# Fitting a nanobody to a zinc-finger domain protein

How do you grip a surface where grease and charge sit side by side? Our target, a transcription factor zinc-finger domain-containing protein, offers a helix with exposed isoleucines and alanines, flanked by glutamate and arginine. Nearby loops present aspartates and open backbone. A binder has to cover the nonpolar parts without stranding the polar ones.

Here is the target: MAELVEDYFADGWRERPLACPCGWEGDSRGMAMELHDAVTDYACPTCGNLLLIVSHPDLAQVRQAAAAGNAEAAGQLAIIEEALARFPPAD

And here is the starting nanobody: QVQLVESGGGLVQTGDSLRLSCAASGRTYSVDALGWFRQAPGKERELVAAIFTNDGSTYYADFAKGRFTISRDNAKNMLYLRMSSLKPEDTAVYYCAALVLLYNNGTVRLIPYWGQGTQVTVSS

Modelled complex:
Amino acid sequence: MAELVEDYFADGWRERPLACPCGWEGDSRGMAMELHDAVTDYACPTCGNLLLIVSHPDLAQVRQAAAAGNAEAAGQLAIIEEALARFPPAD
Amino acid sequence: QVQLVESGGGLVQTGDSLRLSCAASGRTYSVDALGWFRQAPGKERELVAAIFTNDGSTYYADFAKGRFTISRDNAKNMLYLRMSSLKPEDTAVYYCAALVLLYNNGTVRLIPYWGQGTQVTVSS
């Protein structure tokens, strides 16, 4: 079974019911999460089969989602901009 | 991985105060900000407040200013949200969040960790 790939601000992925061939059922909130630089992997908590990959937003994507009225993105954008102003990245 | 567990939600009356707690544990990326978001039924998650780990400075959404206080106990790895003058409009699931900013090749990515949420219900 091919894993699902979602952008972070795509609608409904958190609540989407998922099923593993091993028999586990649930949604991403019950899954084993592994963080990488560009994505978060969500695996079956029973057998470790990879079921969902969610791409982390970059700043342009956060700005686009906030401009489109996404309240979570607006909040994230405020935090990102404050962090960049106060704590600019080291080279 | 970072694990976040919220507590302290419940049913309260308009005008009451309530303190939410979030226990943070885990080991991976350095966290840039800790915060609270909330989600009312049928709405998207919205920022309530955040605290930056570098200097302890805070950020509040407009609706939270003057009524809510975010604070952190680094020794206990605890994040708090003290809410006062609660209104029915504050009814929501409150999520603790840990936010990691990753800098790659001039690009900034946000990695949000979420807890499971705690329900706050404010009756009239």

Every structure and every verdict on binding here comes from computation, with nothing measured. Numbering runs sequentially along each chain, without an antibody scheme. All substitutions are in the binder, and each mutant is compared with the template, the best design so far.

## The helix face and its edges

With S57T in CDR2 and L110F in CDR3, the binder is predicted to hold the target less tightly. T57 keeps the hydrogen bond to target R86. F110 still lies against target Q76 and I80, but loses leucine's backbone hydrogen bond to target P57, which may be the cost.

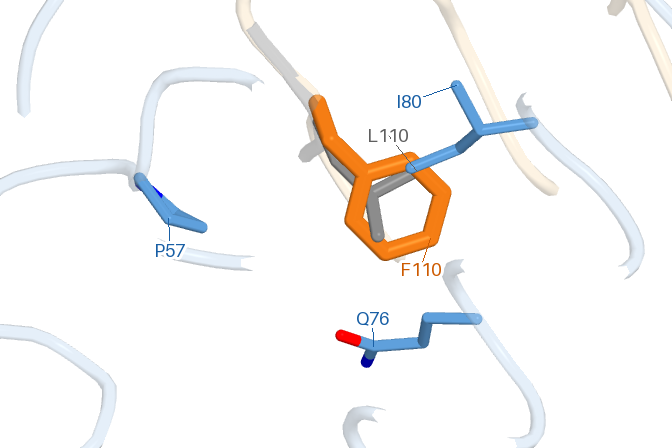
L110F near target P57, Q76 and I80, with the old side chain gray, the new one orange and target residues blue. Here and below, any dashes link polar atoms that lie close in one sampled model; only those that persist from model to model count as bonds in the text.

Relative to the template, A50Y, F52Y, L101V and L102I seem to strongly disfavor complex formation in the model. Y50 stays on target I79, while Y52 leaves it and picks up target R86, so two tyrosines may crowd this part of CDR2. In CDR3, V101 loses a faint contact, and I102 stays on target D37.

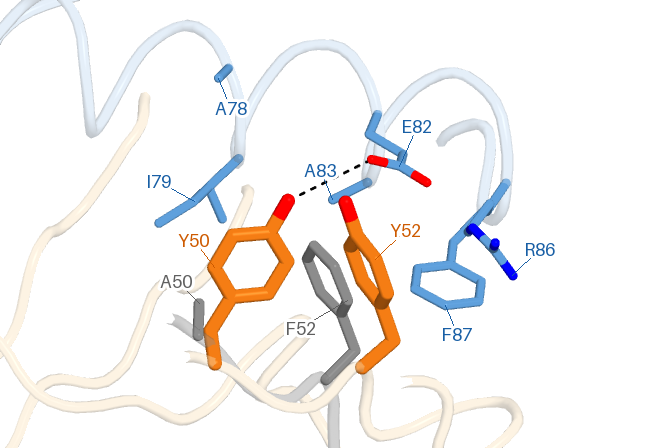
F52Y and A50Y beside target I79, E82, A83, R86 and F87.

The short forecast for Y29S, N54R and V108L: likely no change. In CDR1, S29 gives up target L35. R54 lies on target F87 as asparagine did, and L108 keeps its backbone bond to target L59 while reaching target L84. Gain and loss may cancel, and we keep the template.

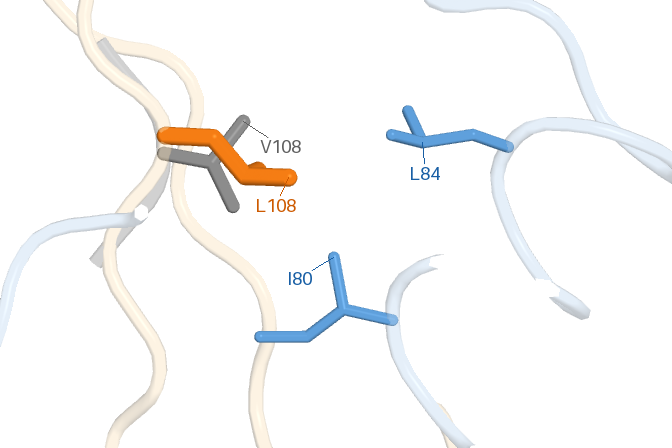
V108L beside target I80 and L84.

With F52E, S57E and L101K, predicted binding is far weaker. No reliable complex emerges, so we can only reason from the old contacts. F52 covers target I79, E82, A83 and F87; a glutamate there would plausibly bury charge against nonpolar groups, next to another acid.

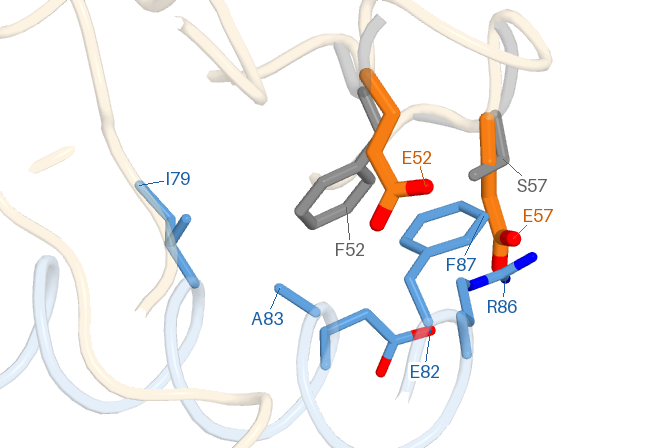
F52E and S57E laid onto the earlier design's pose, near target I79, E82 and R86.

Against the template, L99W and L101F are expected to favor the complex. Both sit in CDR3. W99 adds target Q76 to its contact with I79, and F101 rests on target I80 and A83, which leucine only grazed. The rings probably cover the helix more fully. This mutant becomes the template.

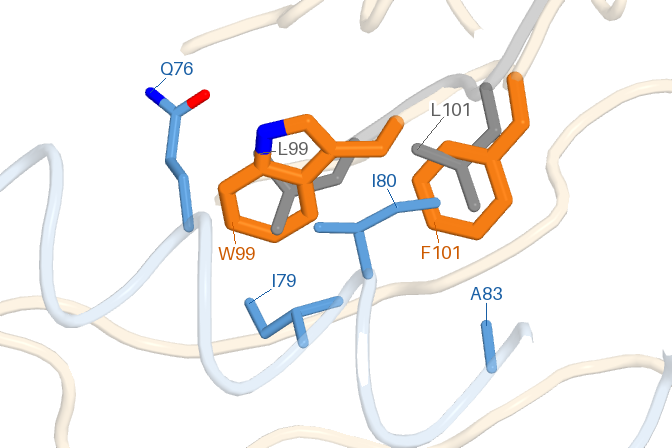
L101F and L99W against target Q76, I79, I80 and A83.

For F52R, D55E, Y59F and P112I, the prediction is much worse binding. The model finds no dependable arrangement. Putting a charge in place of F52's ring is again a suspect, but the residues touching target F87, A78 and Y8 change too.

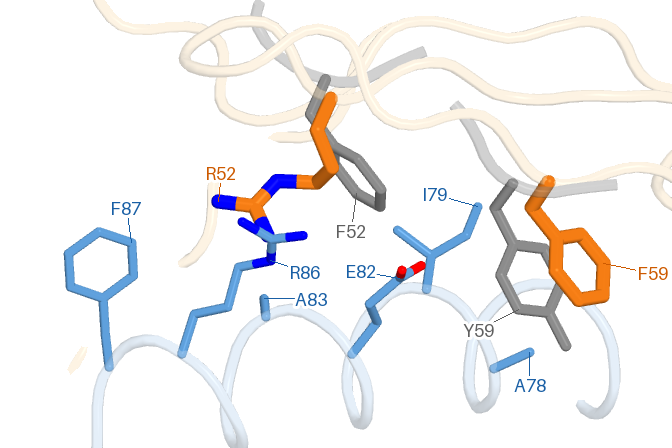
F52R and Y59F near target A78, I79, E82 and F87.

## CDR3 and the surrounding contacts

With Y59N and I111E, the modelled binder holds far less tightly, and its placement is uncertain. In the template, Y59 lies on target A78 and E82, and I111 on target D37 and H56. Asparagine offers less surface, and glutamate may be repelled by that aspartate.

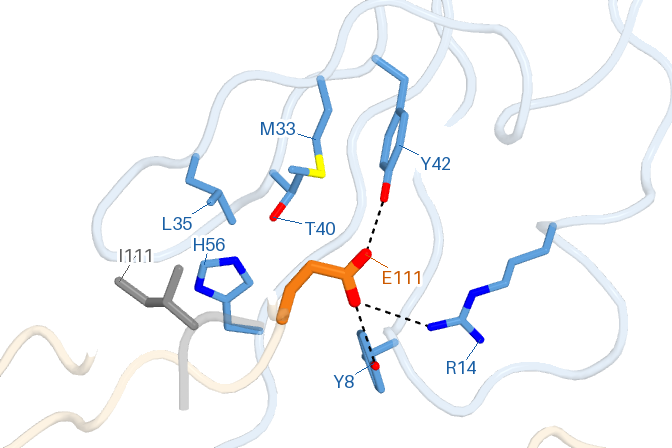
I111E among target Y8, M33, L35 and H56.

Compared with the template, R109Q and L110M are predicted to disfavor binding. R109 touches target A38 and H56 and hydrogen-bonds to the histidine's backbone; glutamine trades all this for contact with target D58. M110 keeps the backbone bond to target P57 but lets go of target V62. Either loss could matter.

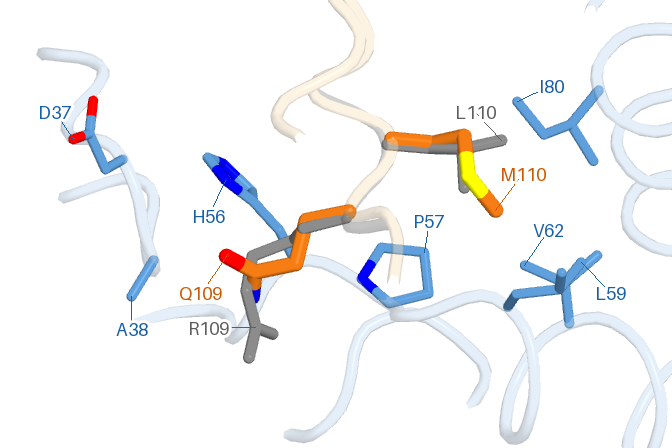
L110M and R109Q near target A38, H56, P57, V62 and I80.

The computed verdict on N54Y and F101L: likely much worse binding. Back as leucine, position 101 only brushes target I80 and A83. Y54 still meets target F87, but binder F52 no longer does. This fits a role for the ring at 101, though it does not isolate one.

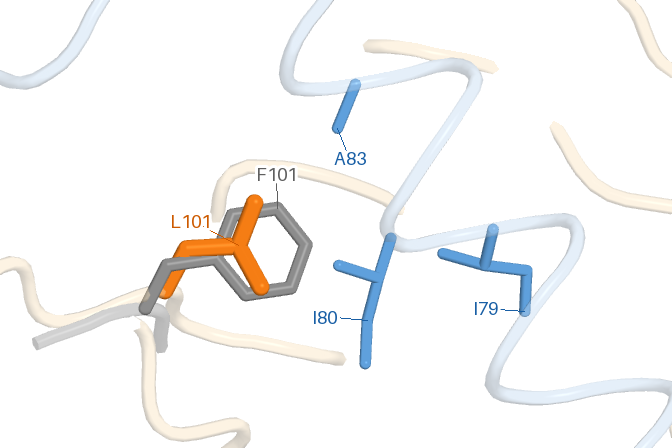
F101L beside target I79, I80 and A83.

With N54L, D55V, Y59E and V108R, we expect a much looser hold, and no credible complex appears. E59 would bring an acid toward target E82, and R108 a charge to where valine meets target L59 and I80. Both are plausible mismatches, and CDR2's polar residues over target F87 are replaced as well.

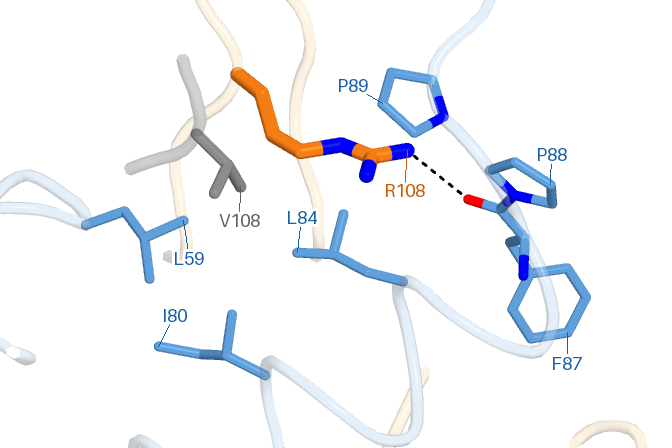
V108R near target L59, I80, L84 and F87.

Next to the template, L102T and I111F seem to sharply disfavor the predicted complex. The shorter T102 loses target D37. F111 keeps target H56 but exchanges D37 for target L35, from which binder Q1 detaches. CDR3 may need its aliphatic shapes to fit this loop.

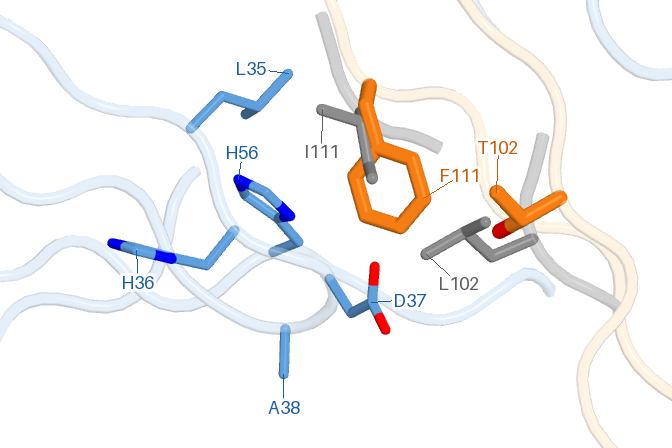
L102T and I111F around target L35, D37 and H56.

In short, for Y59W and F101W: predicted binding is much worse. W59 swaps target E82 for I79, which framework residue F37 of the binder releases. W101 keeps target A83 but loses I80. A larger ring need not cover more, and these may be too bulky to seat well.

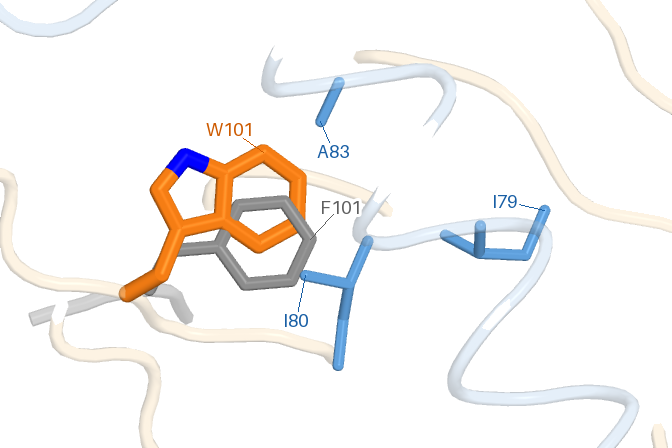
F101W beside target I79, I80 and A83.

With D32N, W99L and P112T, the binder appears tighter in the prediction. T112 gives up proline's contacts with target Y8 and H56 and hydrogen-bonds to target Q76. L99 keeps target I79 and releases Q76, which binder F37 and L110 now touch. Position 32, in CDR1, has no stable contact either way.

The new hydrogen bond is an attractive explanation, though unproven, and the tryptophan is dispensable in this combination. We adopt this mutant as the template.

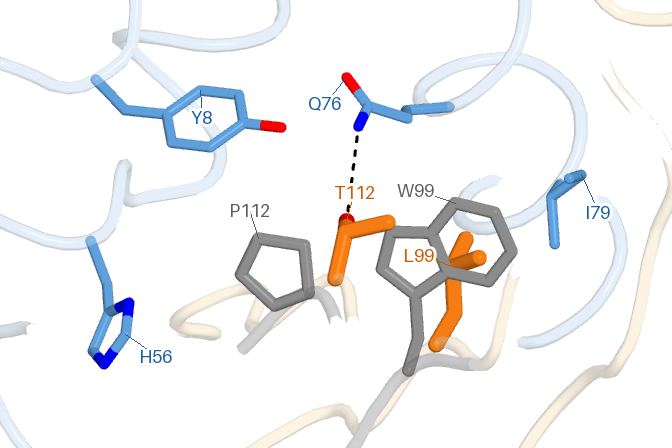
P112T and W99L near target Y8, H56, Q76 and I79.

Relative to that template, N54R, T107I, V108L and Y113V are computed to favor complex formation. I107 gains contact with target D58, and L108 adds target I80 to its backbone bond. R54 stays on target F87. V113 withdraws almost entirely from target L35, while binder Y29 settles there and hydrogen-bonds to target D37.

Notice that N54R and V108L appeared in the neutral mutant, on an earlier template and without Y29. Context probably matters. All four substitutions carry forward.

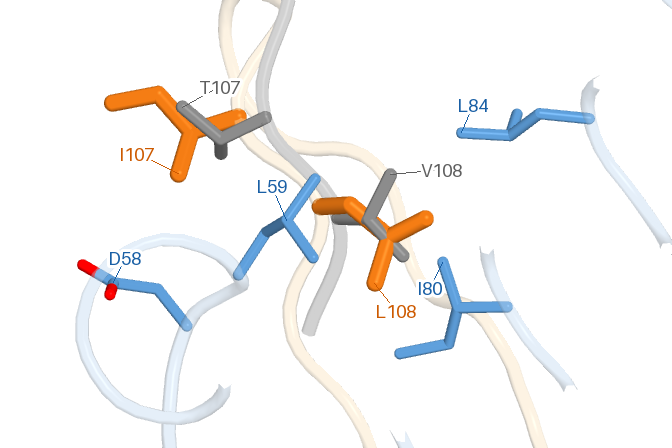
V108L and T107I beside target D58, L59, I80 and L84.

## Positions 59 and 110 of the binder

For F52L, Y59S and I111F, the forecast is weaker binding. L52 retains target E82 and A83 but loses I79, R86 and F87, and S59 no longer reaches the target. F111 adds target M33, and binder D55 forms a salt bridge with target R86. These gains apparently cannot make up for the missing rings.

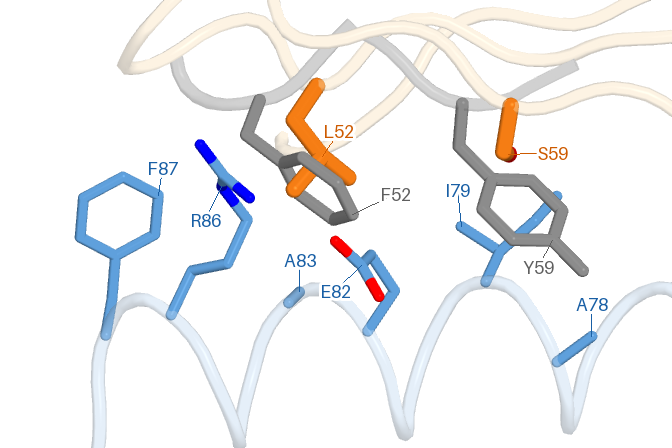
F52L and Y59S over target A78, I79, E82, A83, R86 and F87.

With A33S, Y59L and L110K, the predicted grip is far weaker. Position 33 skims target I79 either way, and the leucine at 59 trades target E82 for I79. K110 hydrogen-bonds to target Q76 but loses V62, and putting its charge near target I80 may be costly. Binder Y29 also loses its hold on target L35 and D37.

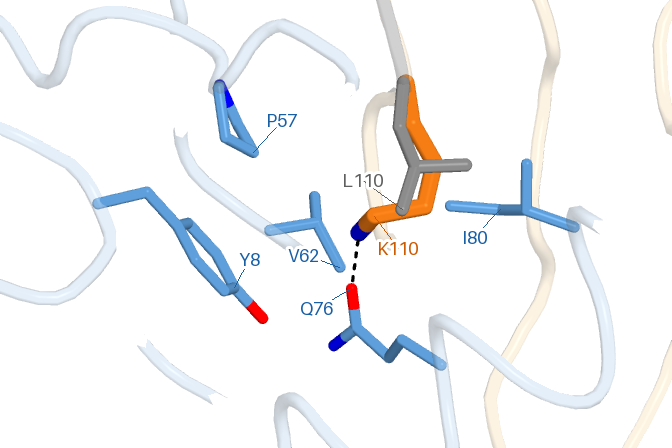
L110K among target P57, V62, Q76 and I80.

Against the template, L102I, Y103N and L110Y are expected to strongly disfavor the complex. I102 keeps target D37, and N103 loses only a glancing contact with target L84. Y110 keeps its backbone bond but shifts from target V62 and Q76 toward D58 and L59. Binder I107 and L108 lose their contacts, including the backbone bond to target L59, suggesting that the ring displaces its neighbors.

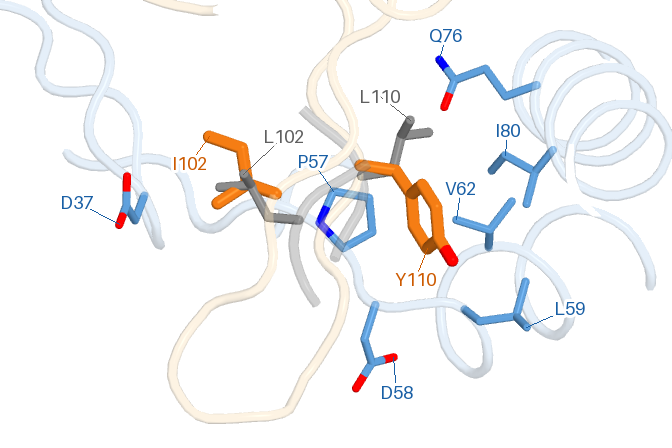
L110Y and L102I near target D37, P57, D58, L59, V62 and Q76.

## The whole interface

The best design carries D32N, N54R, L101F, T107I, V108L, P112T and Y113V. It is predicted to bind far better than the start, with a confidently modelled interface.

Its sequence is: QVQLVESGGGLVQTGDSLRLSCAASGRTYSVNALGWFRQAPGKERELVAAIFTRDGSTYYADFAKGRFTISRDNAKNMLYLRMSSLKPEDTAVYYCAALVFLYNNGILRLITVWGQGTQVTVSS

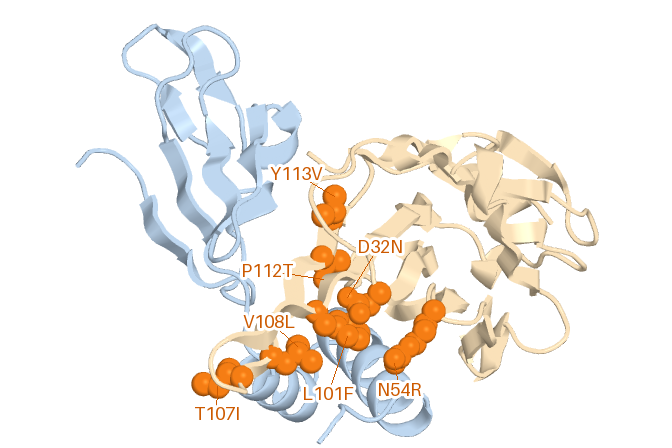
The final complex, with the target pale blue, the binder pale orange and side chains that differ from the start as orange spheres.

So what does this target want? Substitutions always come in groups here, so each preference is an inference. The predictions favor nonpolar cover for the helix: binder F37, L47, A50 and L99 around target I79, phenylalanines at 52 and 101 over target A83 and its neighbors, and tyrosine at 59 on target A78 and E82.

Along CDR3, they favor aliphatic residues at 102, 107, 108, 110 and 111, with the backbones of 108 and 110 bonded to target L59 and P57. Polar side chains suit places where they have a partner: binder S57 with target R86, T112 with target Q76, Y29 with target D37, and R109 beside target H56.

They argue against charges at binder positions 52, 108, 110 and 111, against replacing Y59, and against rings at 110 or 111. Even where a ring is favored, as at 101, the predictions prefer one sized to the patch beneath it.